# Substitutions in a minibinder for the exodeoxyribonuclease 7 small subunit

The target was the exodeoxyribonuclease 7 small subunit from Ornithinimicrobium.

Target sequence: MSQTTPPQDETVPVAGLSYEQARDELVGLVARIESGQVPLEESMLLWERGEALAAHCQAKLDAAQATLDRATGEDAASRAADADDEPEGDAAG

Starting binder sequence: DEEEEEYEEIKTILIKLAKALMRKAYKDEDDGDTPDNIKKIIRILKKIQKRFGKPLPEFGKEAAELLEKLKKKAKKKKK

Co-folded model of the target and the binder:
């Protein structure tokens, strides 16, 4: 439980955010930069965080898709040759 | 299938963020004419292109306009 990174206040832990929280913050970063009230150098830091938020959101979506693929066998259908050896070999997600 | 639309939505928001940043750099160029802005914009463009894998037309147009404007400012500074 005490597995915290060194003090890096500039980067709030993205990994702890839900999909919705990360998406909402990403939208907010866009609005902040578009408002023009944030200096360019600060806006670049916001961009870097936005990229991490987007990656986090996509990782959560990828995990959900992987779970669906195992449930439907859709990936196995695409790879009939792979299905010959194992009925299902991928992680459930 | 509908989760694929959420995937595209996140991508769209990130693209909007990149465009907002480029527009900010474009407007602030009149206030700040430092070469650092050019380096930052190039870094952003490379990250965006790597992130999406293909050049996006919207990025290409705005990036080209911004680079041209920054080149003009750099030319004035070198005098």
């Amino acid at each position: 439980m005490s597995q915290t990174t060194p003090p890096q206040d500039e980067t709030v832990p993205v990994a702890g955010l839900s999909y919705e929280q990360a998406r909402d913050e990403l939208v907010g970063l866009v609005a902040r930069i578009e408002s023009g009230q944030v200096p360019l150098e600060e806006s670049m830091l916001l961009w870097e965080r936005g990229e991490a938020l987007a990656a986090h959101c996509q990782a959560k979506l990828d995990a959900a898709q992987a779970t669906l693929d195992r449930a439907t066998g859709e990936d196995a259908a695409s790879r009939a040759a792979d299905a010959d050896d194992e009925p299902e070999g991928d992680a459930a997600g | 299938d509908e989760e694929e639309e959420e995937y595209e939505e996140i991508k769209t928001i990130l693209i909007k963020l990149a465009k907002a940043l480029m527009r900010k750099a474009y407007k602030d160029e009149d206030d700040g004419d430092t070469p650092d802005n050019i380096k930052k914009i190039i870094r952003i463009l490379k990250k965006i292109q790597k992130r999406f894998g293909k050049p996006l037309p919207e990025f290409g147009k705005e990036a080209a306009e911004l680079l041209e404007k920054l080149k003009k400012k750099a030319k004035k500074k070198k005098k």

All structures and changes in binding described here were computed predictions, not laboratory measurements.

## The first half of helix 1

The first candidate had tryptophan in place of the binder's Tyr7, alanine in place of Lys11 and glutamate in place of Lys16. Benchmarked against its parent, the starting design, it ranked about equally for predicted binding and was not kept. Trp7 lay against the target's Gln58 and Leu61, as tyrosine had, and Ala11 gave up only a faint contact. Glu16 still met the target's Val30 but brought a like charge near its Glu34.

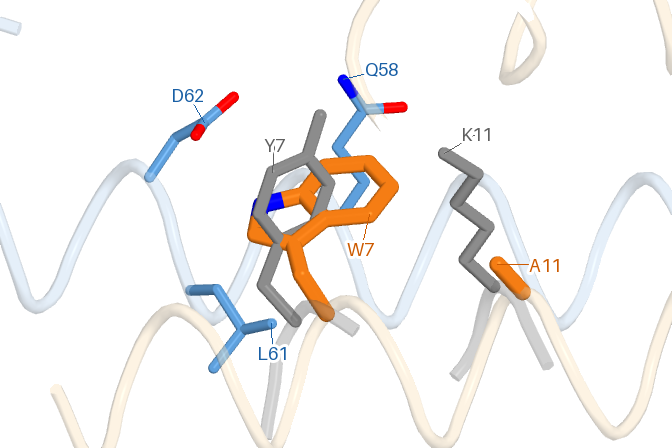
Tryptophan in place of Tyr7 and alanine in place of Lys11 near the target's Gln58, Leu61 and Asp62, with old side chains gray, new ones orange and target residues blue. Dashes in these pictures mark polar contacts in a single prediction; some don't hold up in repeat predictions, and the text doesn't count them.

Aspartate in place of Glu6, with alanine in place of Leu14, produced far weaker predicted binding. In the retained parent, Glu6 rested on the target's Leu61, and Leu14 on its Trp47 and Ala54. Shortening both side chains may have removed that support, but the candidate could not be placed reliably on the target.

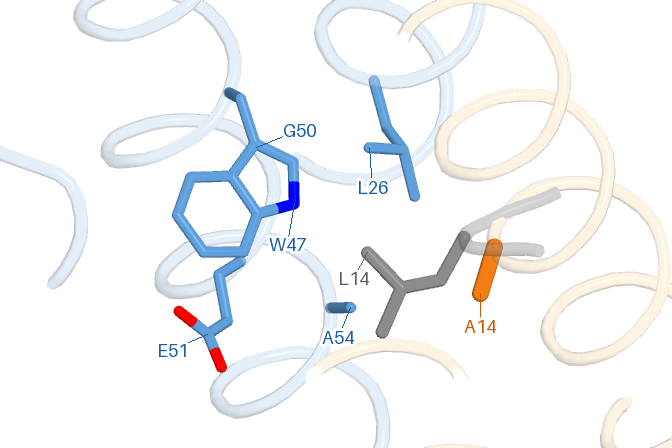
Alanine in place of Leu14, with the target's Trp47, Glu51 and Ala54.

The effect of leucine in place of Ile10 and arginine in place of Leu14 on predicted binding was positive, and this candidate became the parent. Leu10 left the target's Tyr19 and Arg23, stayed on Ala54 and Cys57, and reached Gln58. Arg14 exchanged contact with the target's Trp47 for a salt bridge to Glu51 while still touching Ala54. Arginine plausibly suited this site because it combines a nonpolar stem with a charged tip, although the two substitutions were not separated.

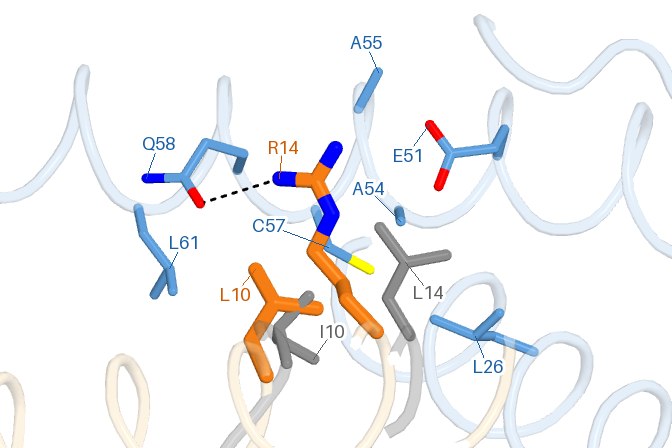
Leucine in place of Ile10 and arginine in place of Leu14, with the target's Glu51, Ala54, Cys57 and Gln58.

Next came leucine in place of both Tyr7 and Arg14, and methionine in place of Leu21. Against the parent, this candidate ranked far lower for predicted binding and had no dependable modelled arrangement. Leucine could reproduce neither Tyr7's hydrogen bonds to the target's Leu61 and Asp62 nor Arg14's salt bridge. Their combined loss was a possible cause, since the starting design had accommodated Leu14.

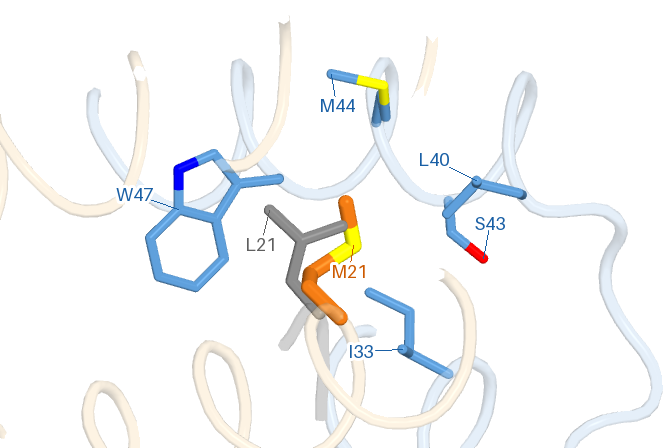
Methionine in place of Leu21, with the target's Ser43, Met44 and Trp47.

## The second half of helix 1

Valine in place of Lys16, with methionine in place of both Leu21 and Ile48, gave weaker predicted binding, so the parent stayed. Val16 settled on the target's Val30, Met21 traded the target's Met44 for Ile33, and Met48 remained on Trp47. The binder's Lys24 lost its hydrogen bond to the target's Gly36 backbone, and its Ile44 left Trp47. These losses may have outweighed a new salt bridge between binder Arg23 and target Glu34.

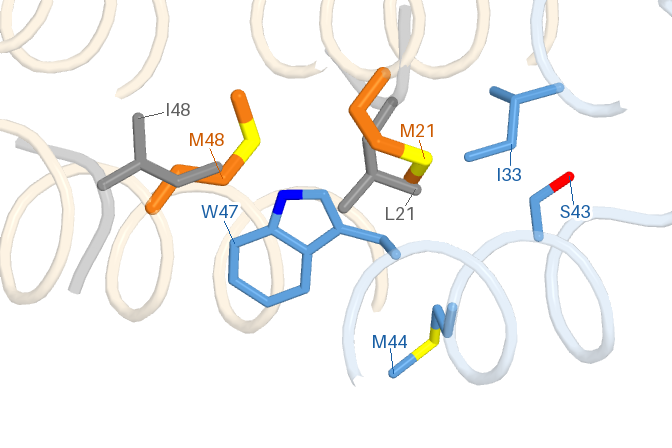
Methionine in place of Leu21 and Ile48, with the target's Ile33, Ser43, Met44 and Trp47.

With tryptophan in place of Leu17 and methionine in place of Lys24, the predicted effect on binding was strongly negative, and no trustworthy complex emerged. The parent's Leu17 fitted among the target's Val30, Trp47 and Gly50, where tryptophan may have been too bulky. Lys24 donated hydrogen bonds to the backbone of the target's Gly36 and Val38, which a methionine side chain cannot do.

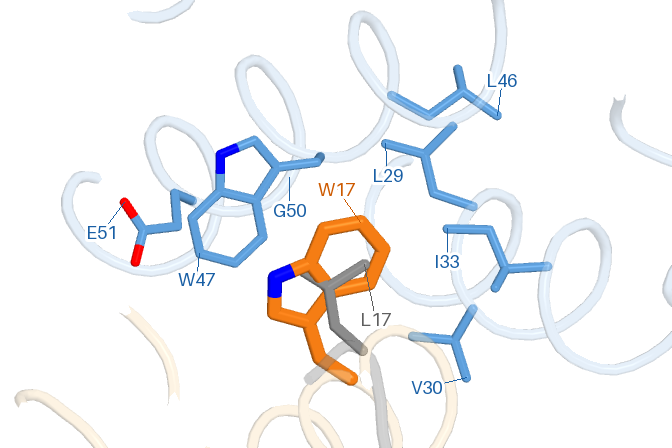
Tryptophan in place of Leu17, with the target's Val30, Ile33, Trp47 and Gly50.

## The edges of the interface

A candidate with serine in place of Asp1 and leucine in place of Phe59 ranked higher than the parent for predicted binding, and replaced it. Neither the binder's first residue nor position 59 in helix 3 made lasting contact with the target, before or after, so the contacts did not explain the gain.

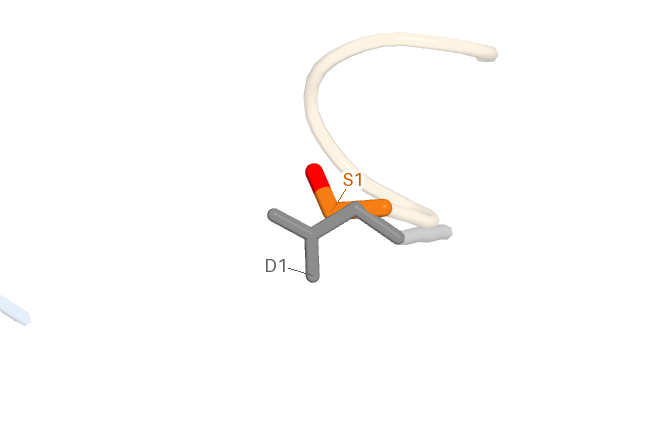
Serine in place of Asp1, with no target residue near enough to draw.

Proline in place of Glu3, with glutamine in place of Lys24, left predicted binding essentially unaltered, and the parent was retained. Position 3 only brushed the target's Gln65 in either form. The shorter Gln24 kept the hydrogen bond to the target's Val38 backbone and the contact with Leu40, but no longer engaged Gly36 or Pro39.

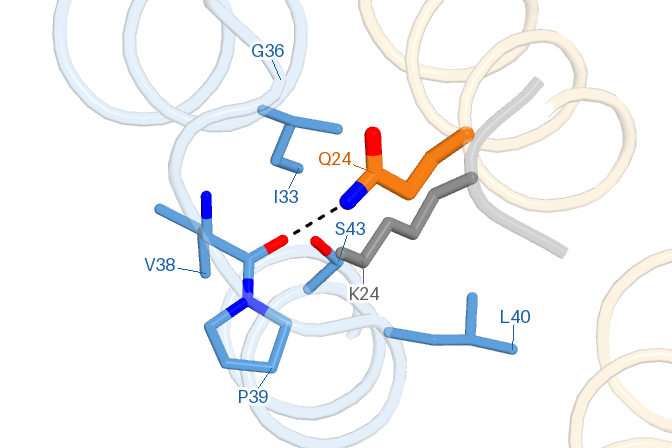
Glutamine in place of Lys24, with the target's Gly36, Val38, Pro39 and Leu40.

The effect of leucine in place of Asp33 and threonine in place of Lys40 on predicted binding was roughly neutral, and neither was adopted. Leu33, in a binder loop, merely grazed the target's Leu40. Thr40, in helix 2, touched the target's Met44 as lysine had.

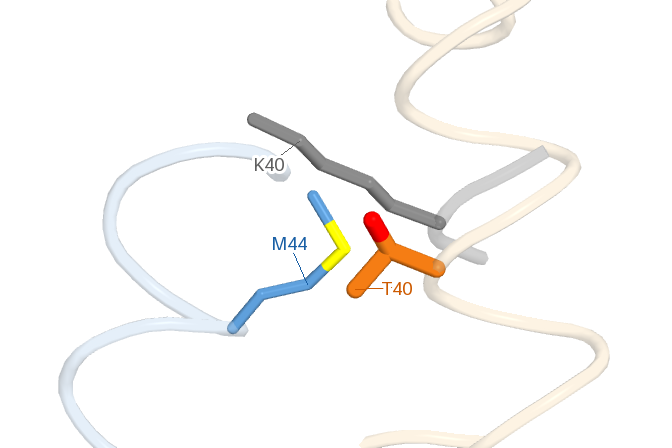
Threonine in place of Lys40, beside the target's Met44.

Another candidate had proline in place of Glu3, arginine in place of Lys16 and threonine in place of Asn37. It ranked above the parent for predicted binding and was carried forward. Pro3 now rested on the target's Leu68. Where Lys16 had only skimmed the target's Val30 and Glu34, Arg16 lay across the former and formed a salt bridge with the latter. Thr37 added a hydrogen bond to the target's Glu41. Pairing with these acidic residues probably helped, though no substitution was tested alone.

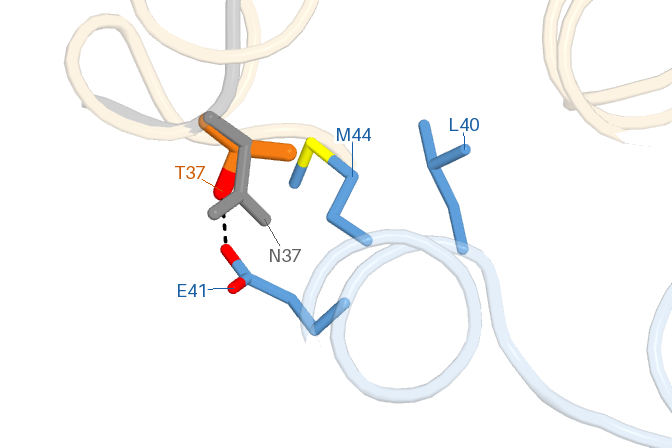
Threonine in place of Asn37, with the target's Leu40, Glu41 and Met44.

## Helices 1 and 2 together

Isoleucine in place of Leu10, with histidine in place of both Asp33 and Ile44, produced weaker predicted binding and was set aside. Ile10 regained the target's Tyr19 but lost Gln58. His33 met the target's Leu40, and His44 added a hydrogen bond to its Glu48 while staying on Met44 and Trp47. The new contacts brought no net benefit, perhaps because position 10 fitted less well or because polar histidine suited that hydrophobic patch poorly.

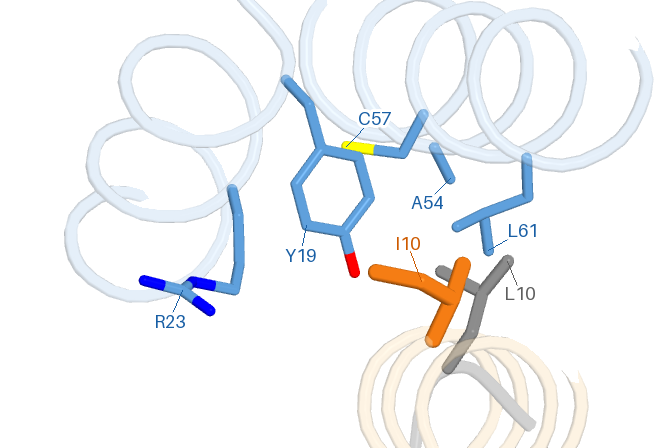
Isoleucine in place of Leu10 near the target's Tyr19, Ala54 and Cys57, with the old binder laid onto the new pose.

The modelled effect of glutamine in place of Lys24 and threonine in place of Lys40 was strongly negative. Gln24 again lost the target's Gly36 and Pro39, although it gained a hydrogen bond to Ser43, and Thr40 stayed on Met44. Nearby, the binder's Leu21 and Ile41 left the target's Met44, and Thr37 lost its bond to Glu41. Each substitution had appeared in a neutral candidate, so their cost seemed to depend on the combination or on the changed parent.

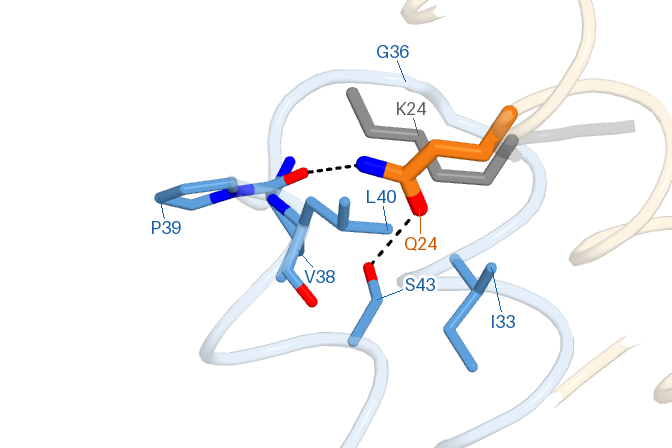
Glutamine in place of Lys24, with the target's Gly36, Val38, Leu40 and Ser43.

A candidate with methionine in place of Leu10 and valine in place of Leu17 ranked far below the parent for predicted binding. Met10 shifted from the target's Ala54 and Gln58 toward Tyr19, Arg23 and Leu26. Val17 kept the target's Val30 but fell short of Trp47 and Gly50, suggesting that it was too small for the site. The binder's Tyr7 and Thr37 also lost hydrogen bonds.

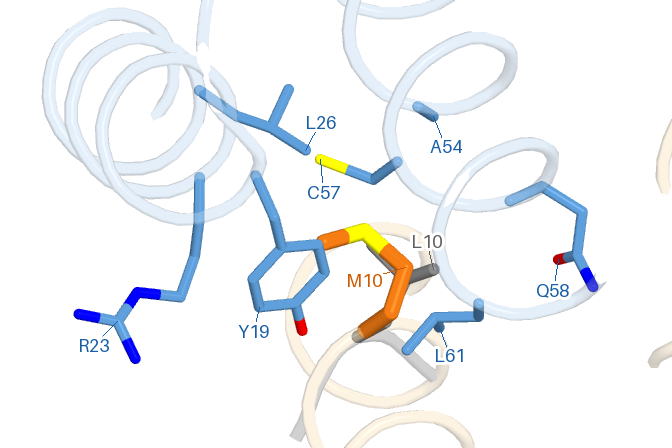
Methionine in place of Leu10, with the target's Tyr19, Arg23, Leu26 and Cys57.

Isoleucine in place of Ala25, asparagine in place of Asp28 and alanine in place of Ile41 together gave tighter predicted binding, and all three passed into the parent. Ile25 only grazed the target's Leu40, as alanine had, and Asn28 lay against it much like aspartate. Ala41 largely withdrew from the target's Met44, while the distant binder Tyr7 gained contact with Gln58. These small shifts offered no clear explanation.

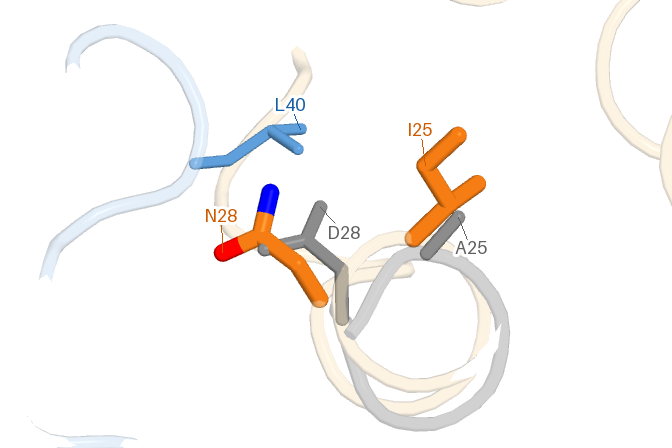
Asparagine in place of Asp28 and isoleucine in place of Ala25, beside the target's Leu40.

Alanine in place of Arg23, with threonine in place of Lys40, had a roughly neutral effect on predicted binding and was not kept. The binder's position 23 made no persistent target contact in either form, and Thr40 again preserved the contact with the target's Met44.

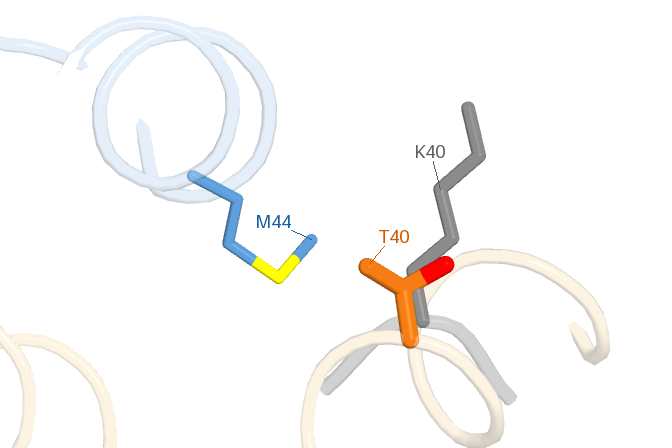
Threonine in place of Lys40, next to the target's Met44.

## Along the length of helix 1

With glutamine in place of Glu6 and phenylalanine in place of both Leu17 and Leu21, the candidate ranked about level with the parent for predicted binding, and the parent stayed. Gln6 remained against the target's Tyr19 and Leu61. The rings kept the leucines' contacts, with Phe17 also reaching the target's Leu26 and Ile33, and Phe21 its Leu40. However, binder Tyr7 left target Gln58, and binder Lys47 left target Trp47. The surface appeared to accommodate the larger side chains without favoring them.

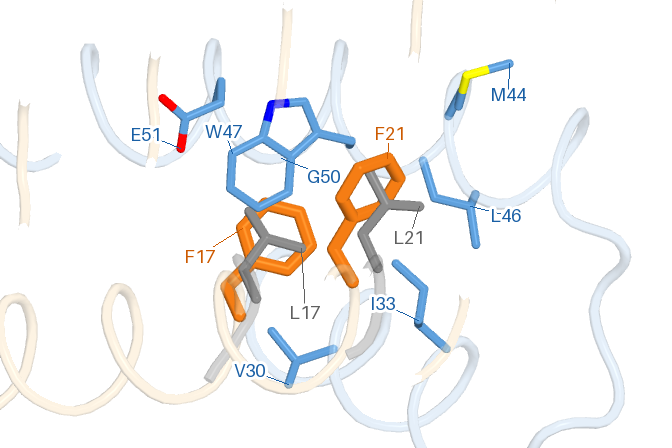
Phenylalanine in place of Leu17 and Leu21, with the target's Val30, Ile33, Met44 and Trp47.

Glutamine in place of Pro3, arginine in place of Leu10 and proline in place of Gly32 produced weaker predicted binding. Gln3 formed a hydrogen bond to the target's Gln65, and Pro32 stayed clear of the target. Arg10 abandoned the target's Ala54, Cys57 and Gln58 to bond with Tyr19 and touch Leu61. The binder's Glu9 also lost its salt bridge to target Arg23. A long, charged side chain probably suited the leucine's largely nonpolar site poorly.

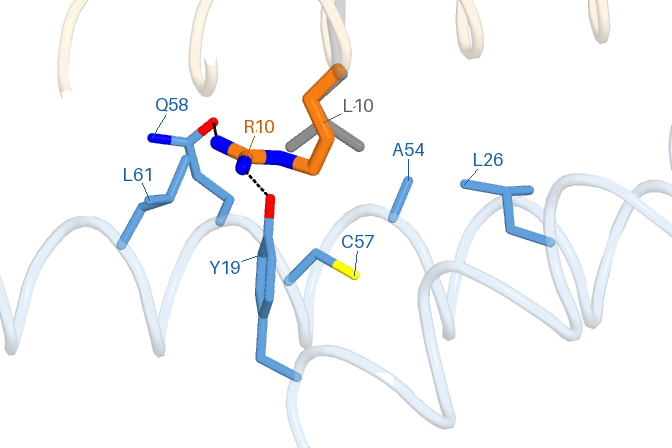
Arginine in place of Leu10, with the target's Tyr19, Ala54, Cys57 and Leu61.

## The complex as a whole

The best design was the parent that had acquired Ile25, Asn28 and Ala41, on top of Ser1, Pro3, Leu10, Arg14, Arg16, Thr37 and Leu59. It ranked far above the starting design for predicted binding, and its interface was modelled with confidence.

Final binder sequence: SEPEEEYEELKTIRIRLAKALMRKIYKNEDDGDTPDTIKKAIRILKKIQKRFGKPLPELGKEAAELLEKLKKKAKKKKK

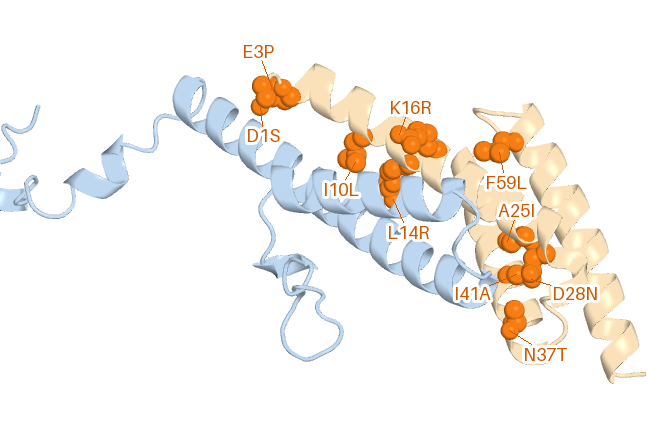
The whole final complex, with the target pale blue, the binder pale orange and side chains that differ from the start as orange spheres.

The predictions favored a hydrophobic stripe along the binder's helix 1. Leu10 covered the target's Ala54 and Cys57, Ile13 its Leu26 and Val27, and Leu17 and Leu21 flanked its Trp47, supported by Ile44 from helix 2. Leucine fared best at position 10, while phenylalanine was tolerated at 17 and 21.

Around that stripe, the predictions favored polar side chains with matching partners. The binder's Arg14 and Arg16 paired with the target's Glu51 and Glu34, and its Glu9 with Arg23. Binder Tyr7, Lys24 and Thr37 formed hydrogen bonds to the target's Asp62, its Gly36 and Val38 backbone, and its Glu41, respectively.

Because substitutions came in groups, the warnings were tentative. The predictions argued against isoleucine, methionine or arginine at binder position 10, alanine or leucine at 14, valine or tryptophan at 17, methionine at 21, and giving up lysine at 24.